Substitutions in an antibody Fv designed against bacterial RNA-binding protein S4

The starting design is an antibody Fv that sits on bacterial RNA-binding protein S4 through loops of both its heavy chain (HC) and its light chain (LC). All structures and binding outcomes described here are computational predictions, and none has been measured.

Target sequence: MEIIEFELKDEYIELNKLLKFTGVCDTGGDAKMSIDQGLVKYNNQVETQRRKKVRKGDTIQFQQYQIEIR

Starting design: VH: QVQLQQSGPRLVRPSQTLSLTCAISGDSVSNSYVEWSWIRQSPSRGLEWLGRTNFNYRPGNDYAVSVKSRITVNPDTSRNQFTLQLNSVTPEDTALYYCARLYEVSEPGSGAFDYWGQGTLVTVSS VL: QSALTQPASVSGSPGQSITISCTGTSSDGVDYDDISWYQQHPDKAPKVLLYEVSKRPSGVSSRFSGSKSGNTASLTISGLQAEDQADYHCSSEGSSRTEVFGGGTKLTVL

Numbering is sequential along each chain, and residues without an HC or LC label belong to the target. In the starting model, HC Tyr57 lies against Phe6 and Phe21 and hydrogen-bonds to the Glu7 backbone. HC Arg58 rests on Gly23, and HC Tyr33 on Lys9. The light chain meets a largely basic surface, with salt bridges from LC Asp31, LC Asp33 and LC Asp34 to Lys32, from LC Glu52 to Lys17 and Arg51, and from LC Glu93 to Lys20.

Round 1 combines HC p.Tyr103Trp with HC p.Gly109Tyr, and predicted affinity is essentially unchanged. Neither CDR-H3 position holds a steady target contact before or after, so the added aromatic surface finds no partner. LC Asp33 also stops packing against Lys32. The starting sequence remains the working design.

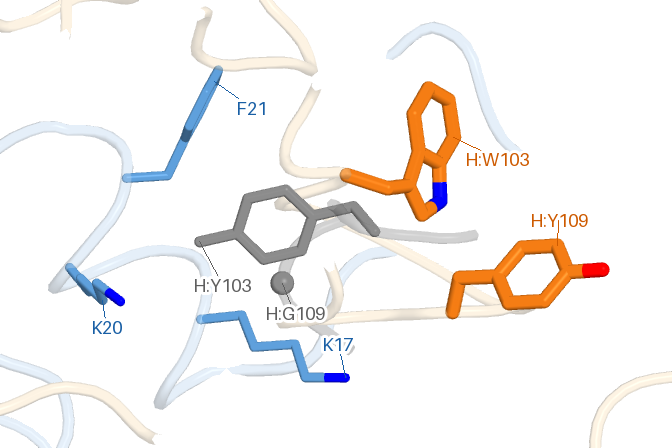
HC p.Tyr103Trp and HC p.Gly109Tyr are shown near target Lys17, Lys20 and Phe21, with old side chains gray, new ones orange and target residues blue. Only one of the repeated predictions is pictured each time, with dashes for its possible hydrogen bonds; only those that persist from model to model count as bonds in the text.

Round 2 pairs HC p.Arg58Gln with HC p.Tyr103Phe, and predicted affinity decreases sharply. The first substitution removes the long, charged CDR-H2 side chain that rests on Gly23, and the second removes a hydroxyl from a ring with no lasting target contact. The variant cannot be placed reliably, so its contacts are unknown and the two effects cannot be separated. Neither is kept.

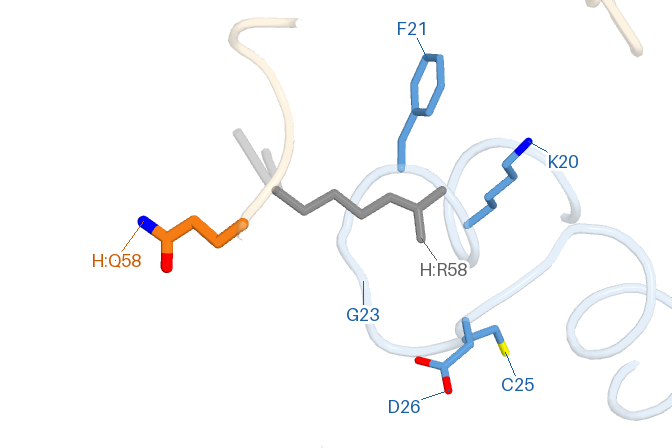
HC p.Arg58Gln is overlaid on the earlier pose near target Phe21, Gly23 and Asp26.

In round 3, HC p.Gly111Asp leaves predicted affinity about level. The new CDR-H3 carboxylate suits the charge of Lys20 but only grazes it, where glycine has no steady contact. Elsewhere, HC Tyr33 gains packing against Phe21 while LC Asp33 loses its packing against Lys32. The substitution is set aside.

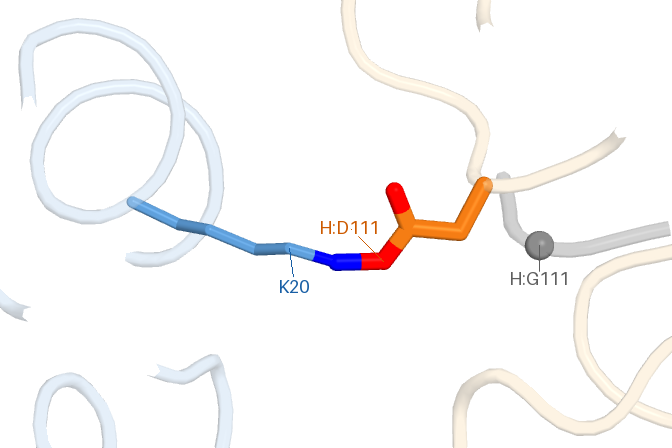
HC p.Gly111Asp is shown beside target Lys20.

Round 4 tests HC p.Arg58Lys, which is expected to hurt binding. Arginine lies against Gly23, whereas the lysine variant has no dependable placement. Because lysine retains the positive charge, the reach or flat guanidinium group of arginine probably matters here. Glutamine in round 2 also lacks these features. Arginine stays.

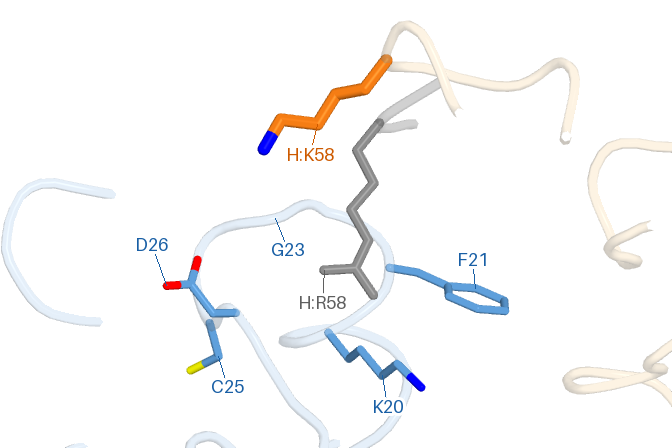
HC p.Arg58Lys is overlaid on the earlier pose near target Phe21, Gly23 and Asp26.

With HC p.Gly111Asp and LC p.Asp34Glu together in round 5, predicted affinity increases. HC Asp111 now forms a salt bridge with Lys20, and HC Arg58 gains a hydrogen bond to that lysine's backbone. In CDR-L1, LC position 34 trades its Lys32 salt bridge for a marginal contact with Lys17. Since HC Asp111 alone is neutral, the longer LC Glu34 appears necessary for the gain, perhaps by letting the acidic loops settle differently against the target's lysines. Both substitutions enter the working design.

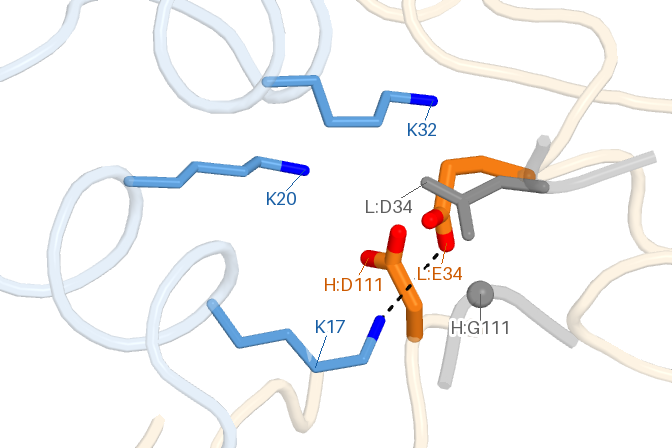
LC p.Asp34Glu and HC p.Gly111Asp are shown with target Lys17, Lys20 and Lys32.

Round 6 introduces HC p.Ser106His, and predicted affinity decreases. Serine and histidine both merely brush Asp10, so the larger CDR-H3 side chain adds no useful contact. The hydrogen bond from HC Arg58 to the Lys20 backbone disappears, which may contribute to the decline. Serine is retained.

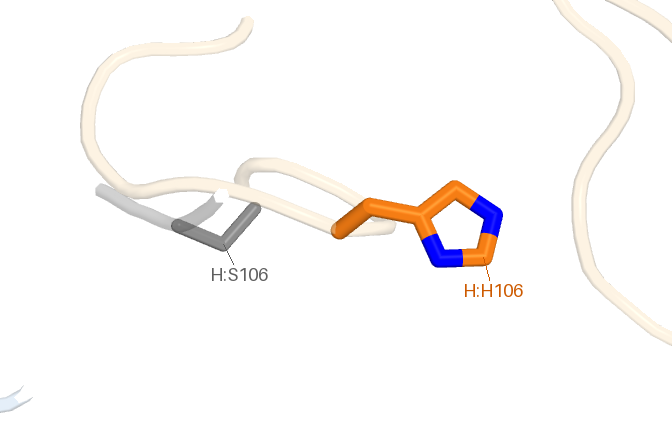
HC p.Ser106His is shown with the old binder overlaid on the new pose and no target residue close enough to draw.

In round 7, HC p.Asn56Val with LC p.Glu93Leu is expected to hurt binding greatly. In the working design, HC Asn56 lies against Phe21, while LC Glu93 in CDR-L3 pairs with Lys20 and hydrogen-bonds to the Gly28 backbone. A leucine side chain can make neither polar interaction. That is a plausible cause, but the variant's placement is uncertain and valine may share the responsibility. Both are discarded.

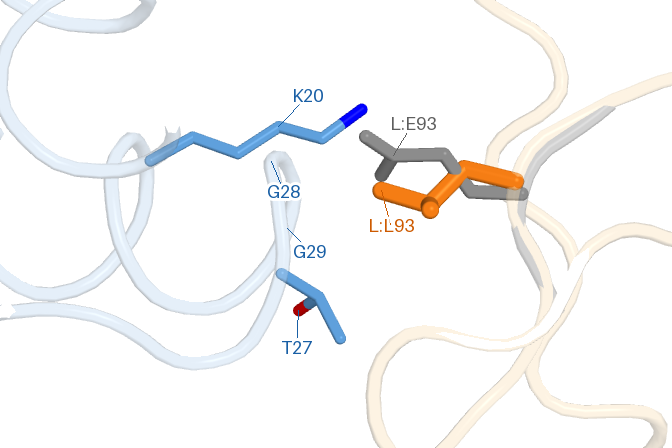
LC p.Glu93Leu is overlaid on the earlier pose near target Lys20, Thr27, Gly28 and Gly29.

Round 8 combines HC p.Tyr57Asp with LC p.Glu93His, giving a large decrease in predicted affinity. HC Tyr57 covers Phe6, Phe21 and Thr22 and bonds to the Glu7 backbone, and a short, charged aspartate seems ill suited to that largely nonpolar patch. Histidine, meanwhile, removes the negative charge facing Lys20. No reliable complex emerges to show which loss matters more, and the working design stands.

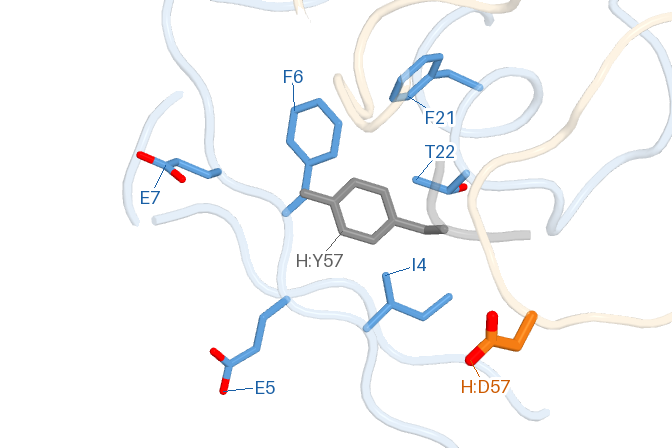
HC p.Tyr57Asp is overlaid on the earlier pose near target Phe6, Glu7, Phe21 and Thr22.

Round 9 tests HC p.Gly109Tyr alone, and predicted affinity increases sharply. Where glycine only skims Lys17, tyrosine settles among Phe6, Leu8, Ile13 and Phe21. It also hydrogen-bonds to the Lys9 backbone, and its own backbone bonds to Lys17. A ring with a polar tip suits this hydrophobic patch edged by backbone groups. The new contacts apparently outweigh the loss of Phe21 packing by HC Asn56 and HC Val105, and of the bond between HC Arg58 and Lys20. The same tyrosine finds no partner in round 1, so its value seems to depend on the surrounding sequence, possibly the substitutions of round 5. It is carried forward.

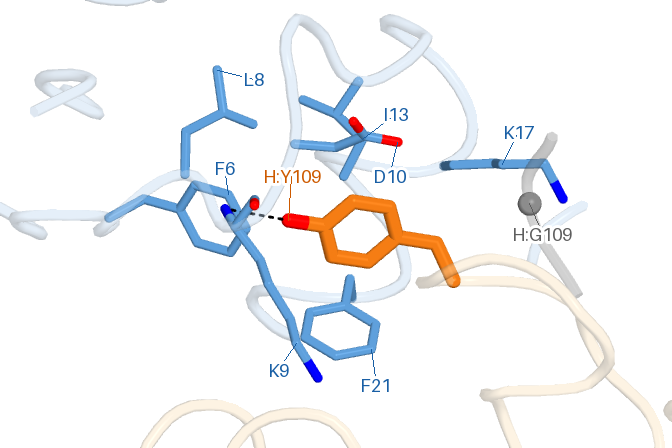
HC p.Gly109Tyr is shown among target Phe6, Leu8, Ile13 and Phe21, with the old binder overlaid on the new pose.

In round 10, HC p.Ser32Lys and HC p.Tyr103Trp make no appreciable difference to predicted affinity. In CDR-H1, lysine replaces a faint Phe21 contact with a salt bridge to Glu7. Tryptophan spans Lys20 and Phe21, where tyrosine covers only Phe21. These apparently favorable contacts do not explain the flat result, and the pair is not adopted.

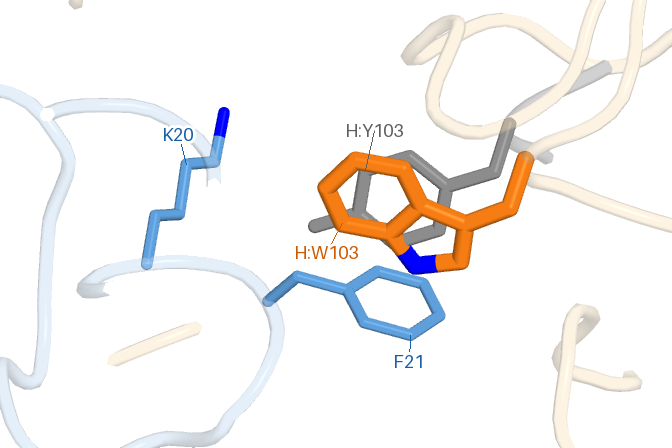
HC p.Tyr103Trp is shown beside target Lys20 and Phe21.

Round 11 pairs HC p.Tyr103Trp with LC p.Asp31Gly, a combination expected to help binding. The broader ring again reaches both Lys20 and Phe21. Glycine gives up the salt bridge from LC position 31 to Lys32, but neighboring LC Tyr32 now lies against Gly29 and Lys32 and bonds to that lysine through its own backbone. LC Asp33 loses its hold on Lys32, and LC Glu34 loses a salt bridge it has acquired with Lys17. Glycine may free CDR-L1 to exchange charge pairs for closer packing, although neither substitution is tested alone. Both join the working design.

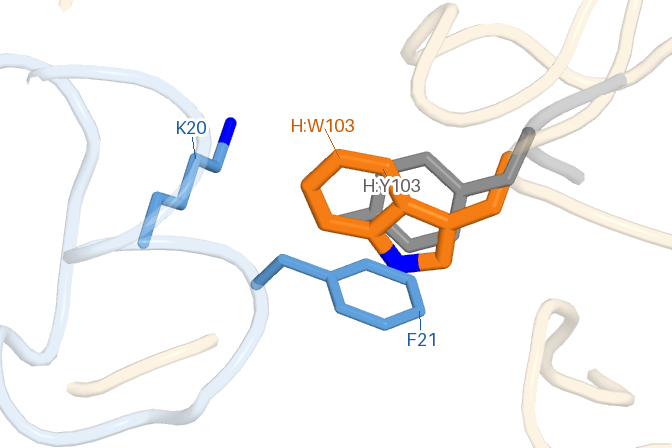
HC p.Tyr103Trp is shown with target Lys20 and Phe21.

With HC p.Asn56Ser and LC p.Lys55Ser in round 12, predicted affinity decreases steeply. Locally both look harmless: HC Ser56 sits against Phe21 more fully than asparagine does, and LC Ser55 in CDR-L2 removes a positive charge near Lys17. However, HC Trp103 loses its contacts with Lys20 and Phe21, and HC Glu104 loses a salt bridge with Lys9, suggesting an indirect disturbance of CDR-H3. The pair is dropped.

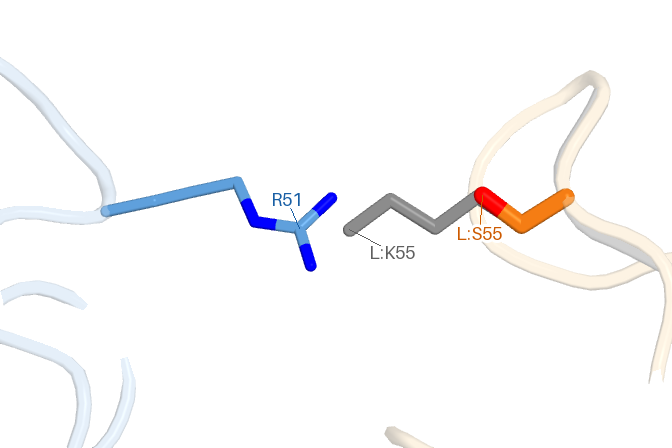
LC p.Lys55Ser is shown near target Arg51, with the old binder overlaid on the new pose.

Round 13 introduces HC p.Leu102Ile, which is expected to hurt binding severely. Neither isomer has a steady target contact, yet HC Trp103 again leaves Lys20 and Phe21, and HC Glu104 leaves Lys9. Isoleucine branches closer to the backbone and may alter how CDR-H3 presents its contact residues. Leucine stays.

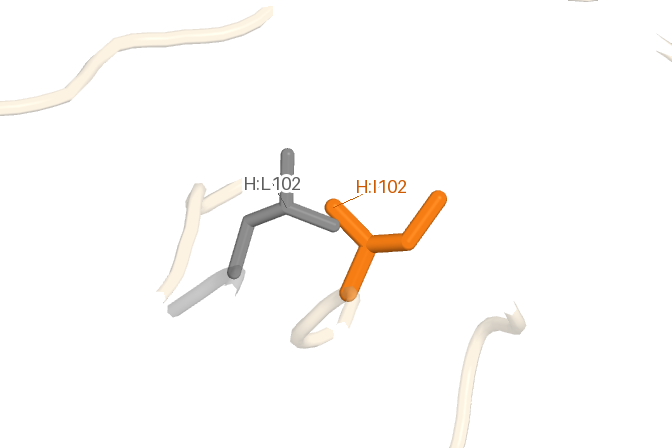
HC p.Leu102Ile is shown with no target residue close enough to draw.

Round 14 combines HC p.Leu102Ile with LC p.Lys55Ser, and the decrease in predicted affinity is large. Neither new residue engages the target, and removing the like charge near Lys17 does not rescue the isoleucine variant. HC Glu104 and HC Pro108 both lose contact with Lys9, while HC Tyr33 shifts its hydrogen bond from the backbone of Glu7 to that of Lys9. New contacts from HC Asn56 to Phe21 and from HC Glu107 to Tyr12 evidently fail to compensate. The pattern again suggests a displaced CDR-H3, and neither substitution is kept.

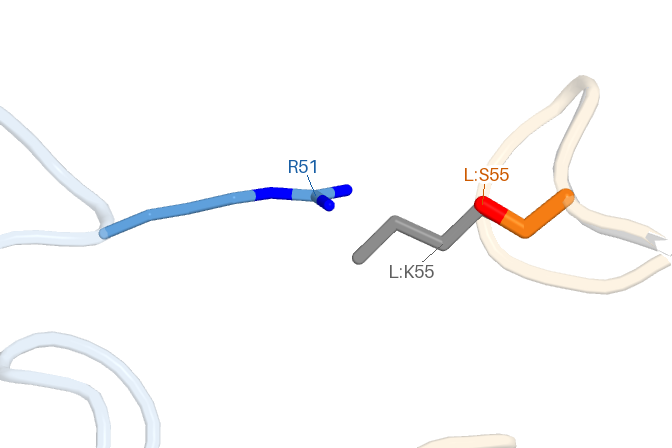
LC p.Lys55Ser is shown beside target Arg51, with the old binder overlaid on the new pose.

In round 15, HC p.Tyr109Gly with LC p.Tyr32Pro greatly decreases predicted affinity. Glycine removes the ring that covers Phe6, Leu8, Ile13 and Phe21. Proline removes the ring lying on Gly29, Lys32 and Met33, and constrains a backbone that bonds to Lys32. The variant has no trustworthy placement. Round 9 suggests that losing HC Tyr109 is costly, but proline's share is unknown. Both are rejected.

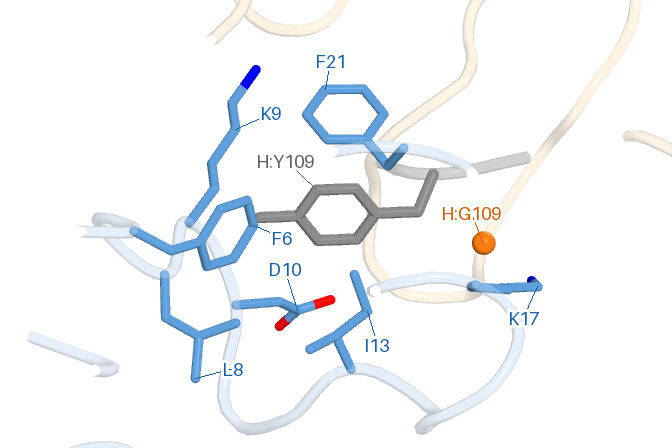
HC p.Tyr109Gly is overlaid on the earlier pose among target Phe6, Leu8, Ile13 and Phe21.

The best design overall is that of round 11, with predicted affinity far above that of the starting design. It carries HC p.Tyr103Trp, HC p.Gly109Tyr, HC p.Gly111Asp, LC p.Asp31Gly and LC p.Asp34Glu, and its interface is modelled with confidence.

Final design: VH: QVQLQQSGPRLVRPSQTLSLTCAISGDSVSNSYVEWSWIRQSPSRGLEWLGRTNFNYRPGNDYAVSVKSRITVNPDTSRNQFTLQLNSVTPEDTALYYCARLWEVSEPYSDAFDYWGQGTLVTVSS VL: QSALTQPASVSGSPGQSITISCTGTSSDGVGYDEISWYQQHPDKAPKVLLYEVSKRPSGVSSRFSGSKSGNTASLTISGLQAEDQADYHCSSEGSSRTEVFGGGTKLTVL

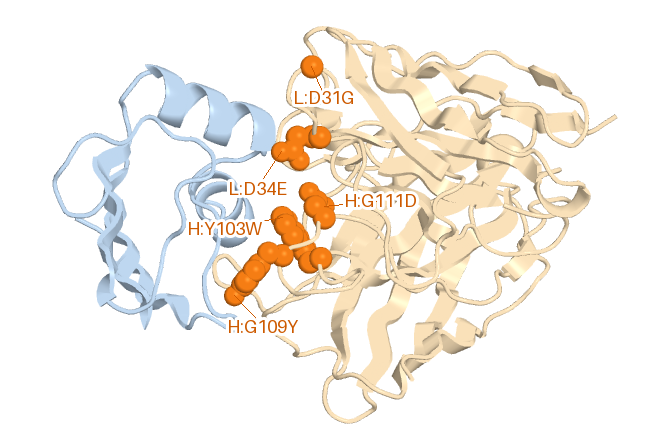
The final complex is shown with the target pale blue, the binder pale orange and side chains that differ from the start as orange spheres.

Against this target, the predictions favor aromatic side chains on the hydrophobic patch around Phe6 and Phe21: tyrosines at HC 57 and HC 109, which also hydrogen-bond to the target backbone, with HC Trp103 alongside. They favor acids around the helical lysines, with HC Asp111, LC Glu34 and LC Glu93 converging on Lys20, LC Glu34 also reaching Lys32, and LC Glu52 meeting Lys17. Arginines at HC 58 and LC 97 hold the loop from Gly23 to Asp26, while LC Tyr32, next to a glycine, covers Gly29, Lys32 and Met33. The predictions disfavor lysine at HC 58, histidine at HC 106, and combinations that strip the interface tyrosines or the LC Glu93 carboxylate. They also argue against mild-looking changes that appear to unsettle CDR-H3, namely the paired serines at HC 56 and LC 55, and isoleucine in place of HC Leu102.